# Designing a minibinder against a DUF4258 domain-containing protein

The target is a DUF4258 domain-containing protein from Alphaproteobacteria.

Target sequence: MNGLNLSAHATTRMHQRGIRSEVVEALLTYGRCERSRGADVYFVDRRTRERVREEIGGKRFARIEKSLDAYLVVGEDGTLITAARSLRRFRRQ

Starting binder sequence: PGGEDLAAVVLDAQARADEVVKEKDAKKRAARFQEVLRDSAARLEGNDNYEMEVDIILNELANSTDDPGDVRALKETRREILAAQ

Here is the predicted structure of the unmutated complex.
Amino acid sequence: MNGLNLSAHATTRMHQRGIRSEVVEALLTYGRCERSRGADVYFVDRRTRERVREEIGGKRFARIEKSLDAYLVVGEDGTLITAARSLRRFRRQ
Amino acid sequence: PGGEDLAAVVLDAQARADEVVKEKDAKKRAARFQEVLRDSAARLEGNDNYEMEVDIILNELANSTDDPGDVRALKETRREILAAQ
Repeated sequence: MNGLNLSAHATTRMHQRGIRSEVVEALLTYGRCERSRGADVYFVDRRTRERVREEIGGKRFARIEKSLDAYLVVGEDGTLITAARSLRRFRRQ
Repeated sequence: PGGEDLAAVVLDAQARADEVVKEKDAKKRAARFQEVLRDSAARLEGNDNYEMEVDIILNELANSTDDPGDVRALKETRREILAAQ
């Protein structure tokens, strides 16, 4: 994980929700980051999704693309607070 | 009330959801989930990304339950919360 602080609790949530470390790394590397009070939220919108496909190639992209509707909430200290699949696509800018 | 850090509200909502899922009465459980969402939303009022933050809380609560009735109740409460904006 790209410098992310993961507790056993956060790791358990990723497992329970079927969110692989490969997806977390993609969200951190290519995702859009929205600053909220006390946290950063990482997610992939339509434009960013296309960039992920270009960067990692079609084969790797096909493996994770269904999971790219996930988001991360990361605390100011770099701790992963939660990772989950979104019921709704976050708004585009 | 209001303006609280998203991280703190998420962690609290997760802890409350862990207790709510133990409720066996479907109506009572759904109502308790709705209460958590309403309370969380009130704590986040005034934040710049309020709608996104409410949706994060809704997703955290929805991910803790297997009952579609709970999710429908949460979505109903989301509509009420955002309509009040």

Every structure and outcome here is a computer prediction, not a measurement.

## 1. L11Y + N59M

Binder L11, in helix 1, rests on target I81. Binder N59, in helix 3, lies against target Y71, S86 and L87 and hydrogen-bonds to the L87 backbone.

The predicted effect is roughly neutral, so the starting design stays. Y11 keeps target I81 and adds H9, while M59 keeps its neighbors but loses the hydrogen bond. Both substitutions may be tolerated, or their effects may cancel.

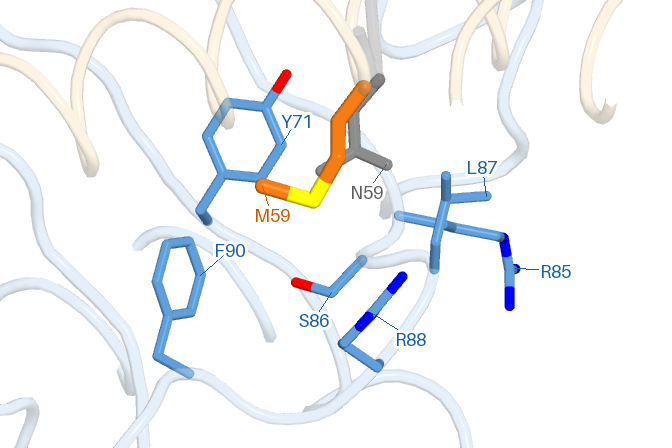
N59M beside target Y71, S86 and L87, with the old side chain gray, the new one orange and target residues blue. Throughout, dashed lines are the polar contacts of just the one model drawn; the text counts only contacts that most of the models share.

## 2. D5L + N47E

Both positions lie in binder loops. D5 sits against target R37 and G38, and N47 touches and hydrogen-bonds to the same arginine.

This design scores above the start and becomes the best design so far. E47 forms a salt bridge with target R37, while L5 only grazes target R37, G38 and E76. The new charge pair may help, as may removing an acid near E76, but their contributions cannot be separated.

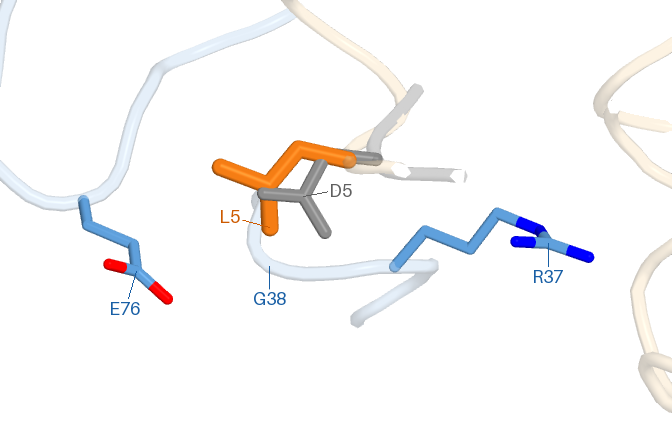
D5L near target R37, G38 and E76.

## 3. M52I + A62Y + R78D

In binder helix 3, M52 lies against target E34, V41 and F90, and A62 brushes target L87. Binder R78, in helix 4, sits against the similarly charged target R88.

The combination is predicted to diminish binding sharply and is dropped. Y62 leans on target L87 and D78 forms a salt bridge with target R88, but I52 keeps only E34. Losing the hydrophobic contacts of methionine may outweigh the improved charge pairing.

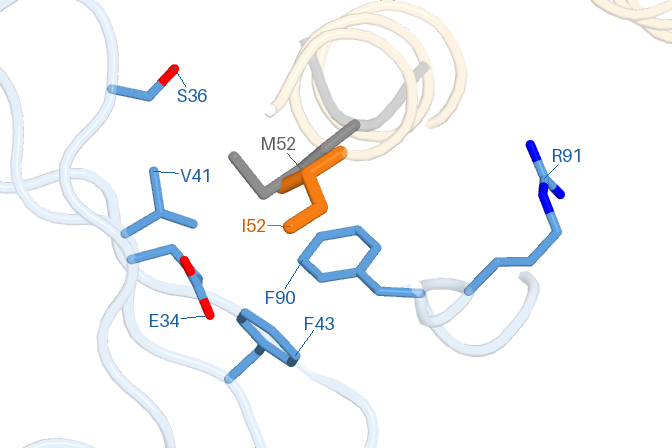
M52I among target E34, V41, F43 and F90.

## 4. S64D

Binder S64, in helix 3, has no lasting contact with the target.

Aspartate here is predicted to boost binding and is carried forward. D64 forms salt bridges with R13 and R17 on a target helix. The likely reason for the gain is that a negative charge now sits within reach of arginines that neutral serine leaves unengaged.

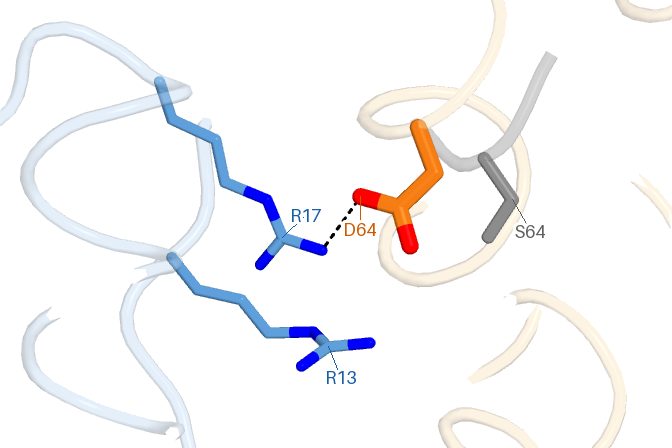
S64D with target R13 and R17.

## 5. L44K

Binder L44, in helix 2, rests against target R37 and hydrogen-bonds to it through the binder backbone.

The design scores far below the best design so far, so leucine stays. K44 scarcely reaches target R37, and the backbone bonds from binder E4 and E45 to that arginine also disappear. Lysine's positive charge probably repels the arginine and unsettles the groups around it.

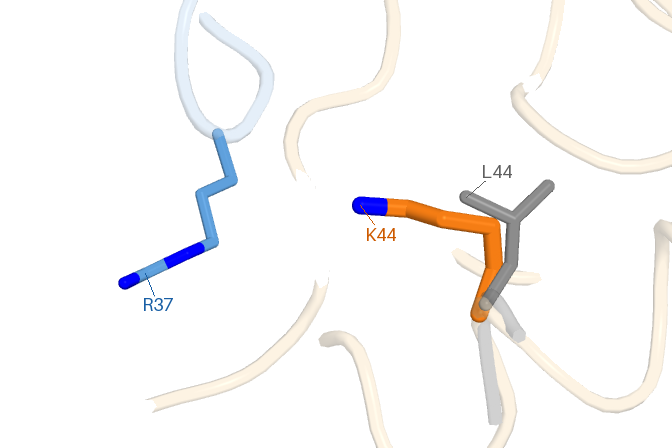
L44K beside target R37.

## 6. E47N + D48P + D66S

All three positions are in binder loops. E47 at this stage touches target R37 without a salt bridge, while D48 and D66 make no consistent target contact.

The predicted effect is positive, and all three substitutions are kept. The restored N47 hydrogen-bonds to target S36 and still touches R37, while P48 and S66 stay off the interface. The new bond may help, or proline may stiffen the loop, but neither idea is tested alone.

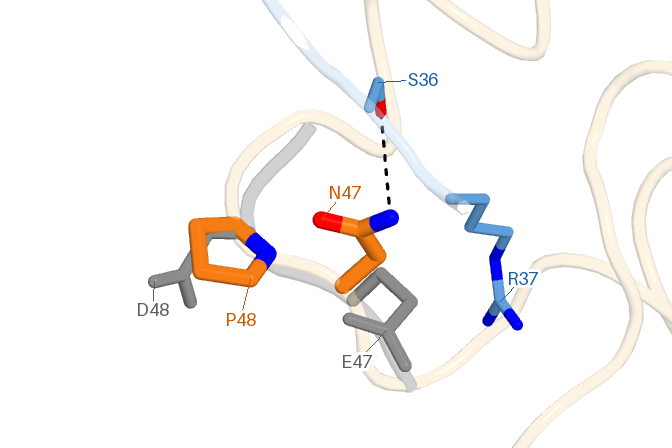
E47N + D48P near target S36 and R37.

## 7. L5D + E53M + N63Q

Binder L5 grazes target R37 and G38. In binder helix 3, E53 hydrogen-bonds to target S36 and forms a salt bridge with R37, while binder N63 touches target R17 and bonds to the R85 backbone.

This design is predicted to bind much more weakly and is set aside. D5 touches target G38, and Q63 trades the backbone bond for one to target R17. M53 merely rests on target S36, so the missing salt bridge is a plausible cause.

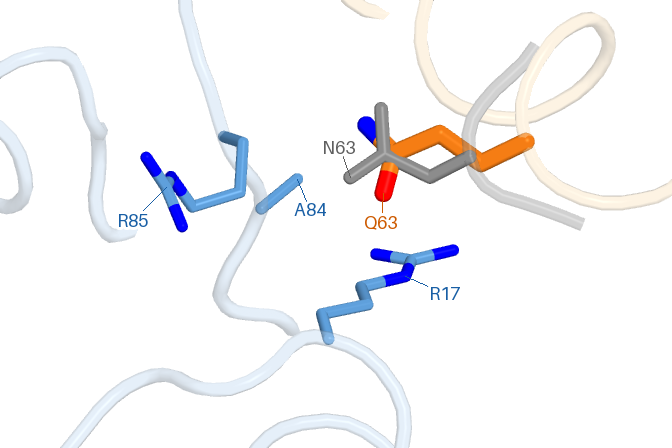
N63Q with target R17, A84 and R85.

## 8. A26S

Binder A26 sits in helix 2, without a regular partner on the target.

The design scores about level with the best design so far, and alanine is retained. Serine finds no partner either, which probably explains why the added hydroxyl matters so little.

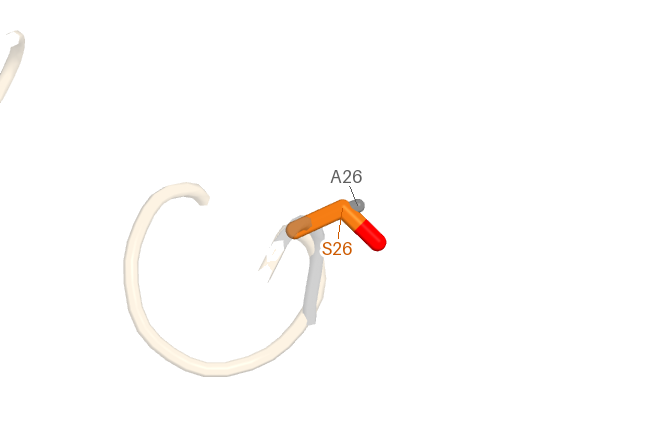
A26S, with no target residue close enough to draw.

## 9. E53Q

Binder E53 lies against target S36 and R37, hydrogen-bonding to the serine and pairing its charge with the arginine.

The predicted effect is strongly negative, so glutamate stays. Q53 still bonds to target S36, but the salt bridge is gone, as are the backbone bonds from binder E4, L44 and E45 to target R37. Glutamine is nearly the same shape as glutamate, which suggests that the charge itself holds the arginine in place.

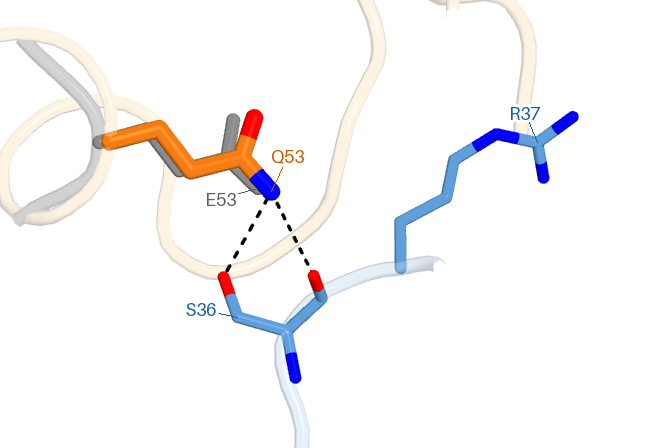
E53Q beside target S36 and R37.

## 10. D55L

Binder D55, in helix 3, makes only glancing contact with target Y71, R88 and F90.

The leucine design is far inferior by the score and is discarded. L55 settles against target R88 and F90, but binder E4 and L44 lose their bonds to target R37. The local contacts do not explain the drop, though an acid may simply suit this arginine-rich loop better.

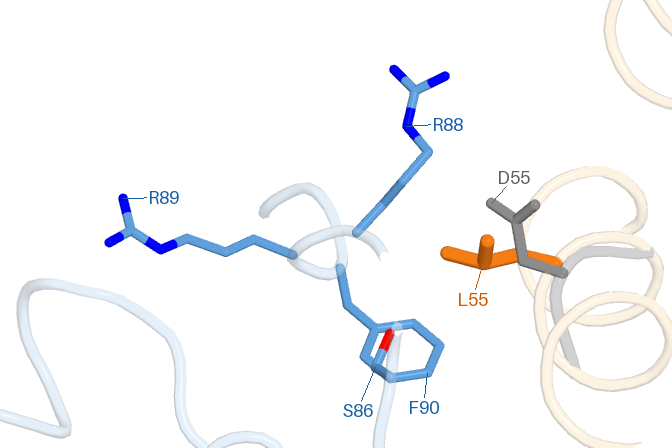
D55L near target S86, R88, R89 and F90.

## 11. M52F + E53W

Binder M52 covers target E34, V41 and F90, while its neighbor E53 engages target S36 and R37.

The pair is predicted to diminish binding greatly, and neither is kept. F52 adds target F43, and W53 spreads over target E34, R35, S36 and V41 but lets go of R37. Broader packing apparently cannot replace the salt bridge, although the effect of phenylalanine alone is unknown.

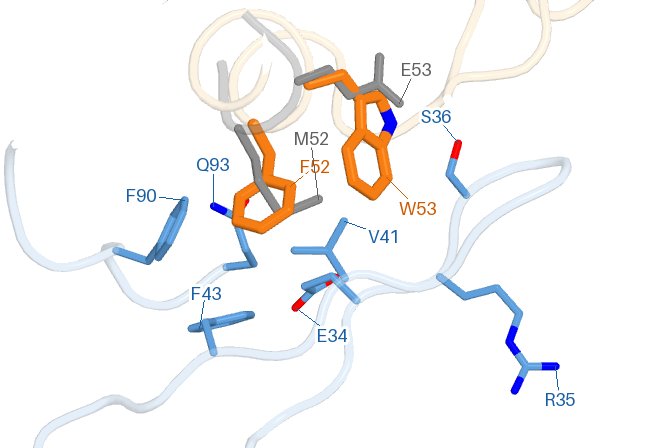
M52F + E53W among target E34, R35, S36, V41, F43 and F90.

## 12. L6F + Q14G + I56V

In binder helix 1, L6 touches target A39 and bonds backbone to backbone with R37, while Q14 touches target R13 and bonds to the I81 backbone. Binder I56, in helix 3, nestles among target V41, Y71, V73 and F90.

The design scores far below the best design so far and is dropped. F6 shifts to target S36, G14 offers only a backbone bond to target R13, and V56 no longer reaches target V41 or V73. Any of these changes in fit could contribute.

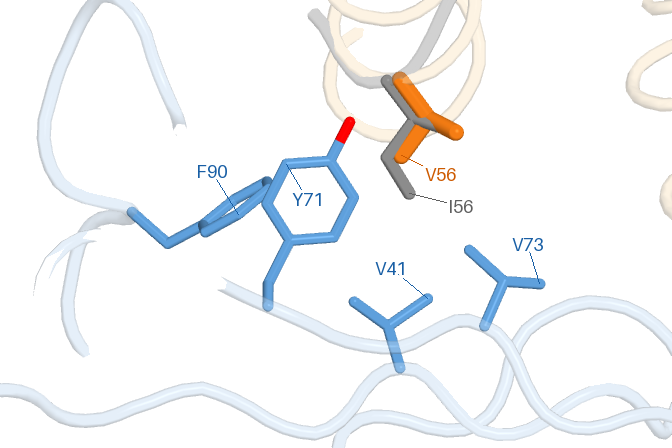
I56V among target V41, Y71, V73 and F90.

## 13. E45Y + N47Y + N59F

The binder's loop residues E45 and N47 hydrogen-bond to target R37 and S36 respectively, E45 through its backbone. Binder N59 bonds to target Y71 and the L87 backbone.

The design is predicted to bind more weakly and is not kept. Y45 and Y47 remain near target R37, and F59 extends to target R88 and F90, but those hydrogen bonds are all lost. The added aromatic surface seems a poor exchange for them.

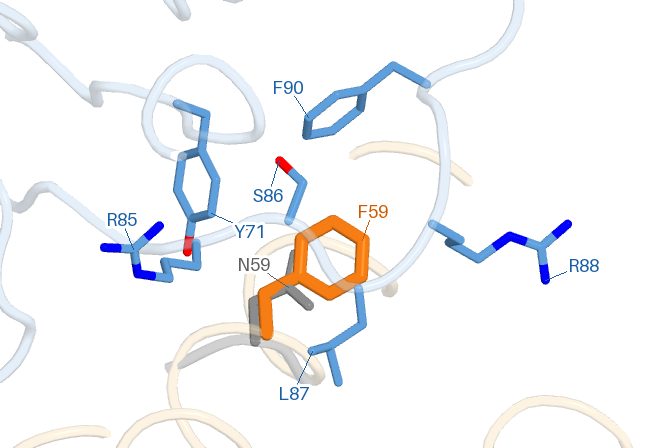
N59F beside target Y71, S86, L87, R88 and F90.

## 14. L6A

Binder L6 rests on target A39, and its backbone hydrogen-bonds to that of target R37.

The predicted effect is large and negative, so leucine remains. A6 keeps the backbone bond but loses target A39, and binder E4 and L44 release target R37. Leucine's side chain probably helps seat helix 1 against this part of the target.

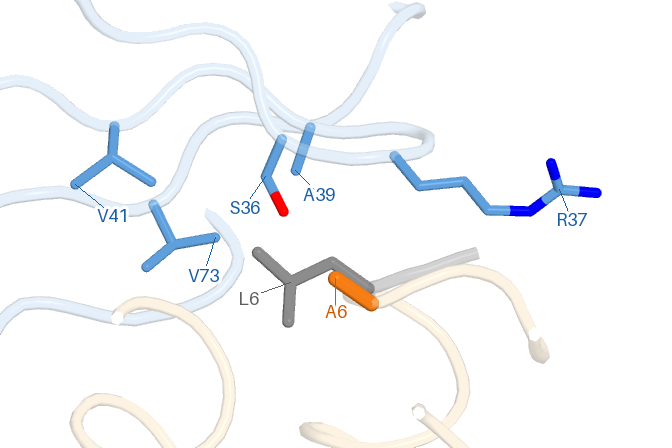
L6A near target S36, R37, A39, V41 and V73.

## 15. M52I + E53I + N63A

Along binder helix 3, M52 contacts target E34, V41 and F90, E53 holds target S36 and R37, and N63 meets target R17 and R85.

This design is far inferior by the score and is discarded. It cannot be placed reliably on the target, so there are no new contacts to interpret. Removing the charge at position 53 is a likely contributor, given the result for E53Q.

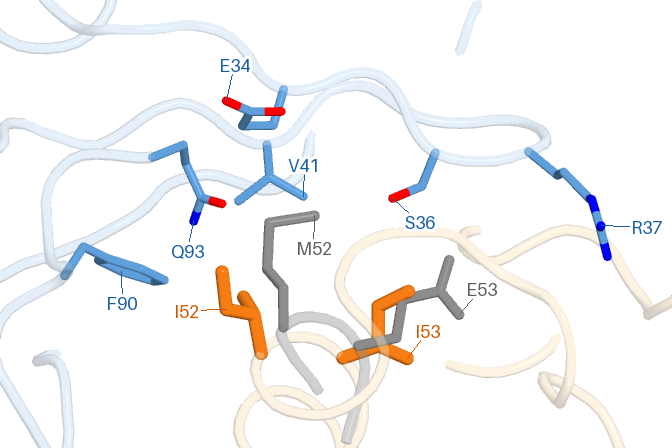
M52I + E53I with target E34, S36, R37, V41 and F90.

## 16. N59W

Binder N59 touches target Y71 and S86, with hydrogen bonds to Y71 and the backbone of target L87.

Tryptophan is predicted to diminish binding steeply, and asparagine stays. W59 contacts the same target residues as F59 does, again without hydrogen bonds, while distant binder L6 loses target R37 and A39. Since flexible methionine is tolerated in design 1, the likelier problem is a bulky ring shifting the binder.

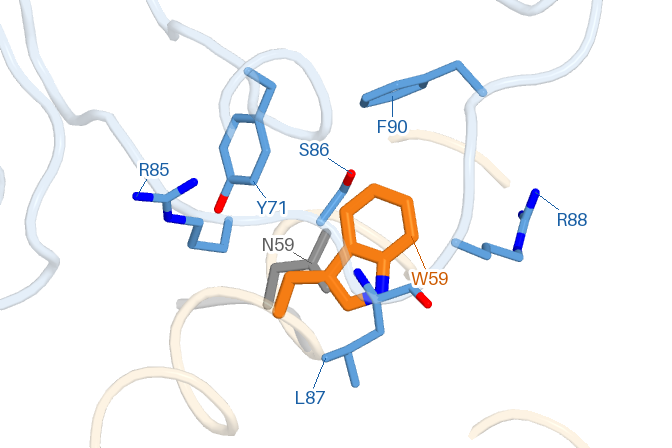
N59W beside target Y71, S86, L87, R88 and F90.

## 17. I56W

Binder I56 occupies the hydrophobic patch formed by target V41, Y71, V73 and F90.

The design scores far below the best design so far, so isoleucine is retained. No trustworthy bound arrangement emerges. Tryptophan is hydrophobic too, but is probably too large for the space.

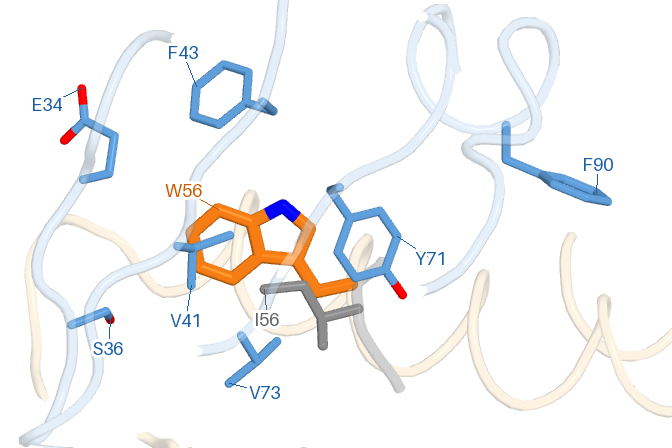
I56W among target V41, F43, Y71, V73 and F90.

## 18. V10R

Binder V10, in helix 1, lies against I81 and T82 on a target strand.

The arginine design is predicted to bind far more weakly and is dropped. Its placement is too uncertain to read contacts from. A long, charged side chain presumably fits badly where a small nonpolar one is tucked against the target.

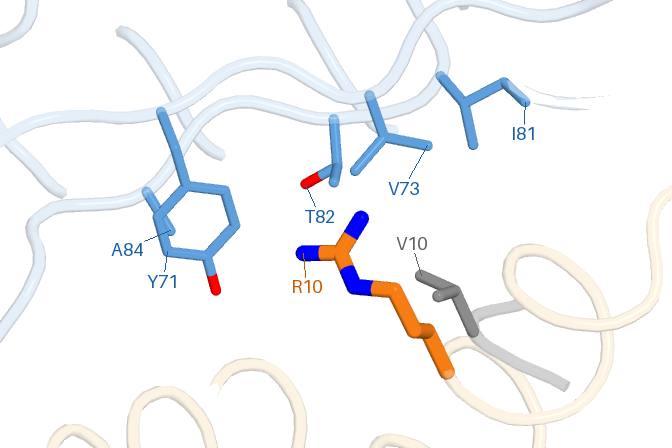
V10R near target Y71, V73, I81, T82 and A84.

## 19. F33M

Binder F33, in helix 2, has no persistent contact with the target.

The methionine design is superior by the score and is carried forward. M33 also stays clear of the target, and some contacts elsewhere lapse, including the salt bridge from binder D64 to target R13. The contacts do not explain the gain, though altered packing within the binder is one possibility.

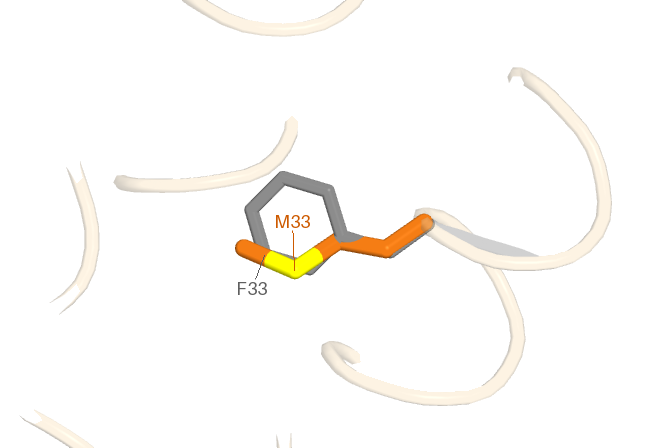
F33M, with no target residue near enough to show.

## What the predictions favor

Design 19 is the best overall and scores far above the start. It carries D5L + F33M + D48P + S64D + D66S, with position 47 back at its original asparagine.

Final binder sequence: PGGELLAAVVLDAQARADEVVKEKDAKKRAARMQEVLRDSAARLEGNPNYEMEVDIILNELANDTSDPGDVRALKETRREILAAQ

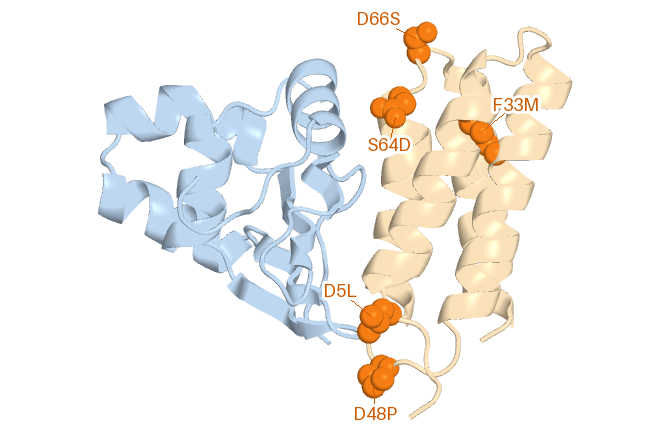
The final complex, with the target pale blue, the binder pale orange and side chains that differ from the start as orange spheres.

The predictions favor acids facing the target's arginines. Binder E53 pairs with target R37, which is also held by the backbones of binder E4, L6, L44 and E45. Binder E60 and D64 pair with target R17, and binder D18 with target R13. Single substitutions support the acids at 53 and 64, and favor aspartate over leucine at 55.

Nonpolar positions appear to need a close match in size: binder L6 on target A39, binder V10 on target I81, and binder M52 and I56 across target V41, Y71, V73 and F90. Around them, compact asparagines at binder positions 47, 59 and 63 supply hydrogen bonds.

The modelled results argue against removing the charge at 53, placing a positive charge at 10 or 44, trimming position 6 to alanine, or putting tryptophan at 56 or 59. Designs that gain packing at one spot while loosening the network around target R37 are repeatedly predicted to bind more weakly.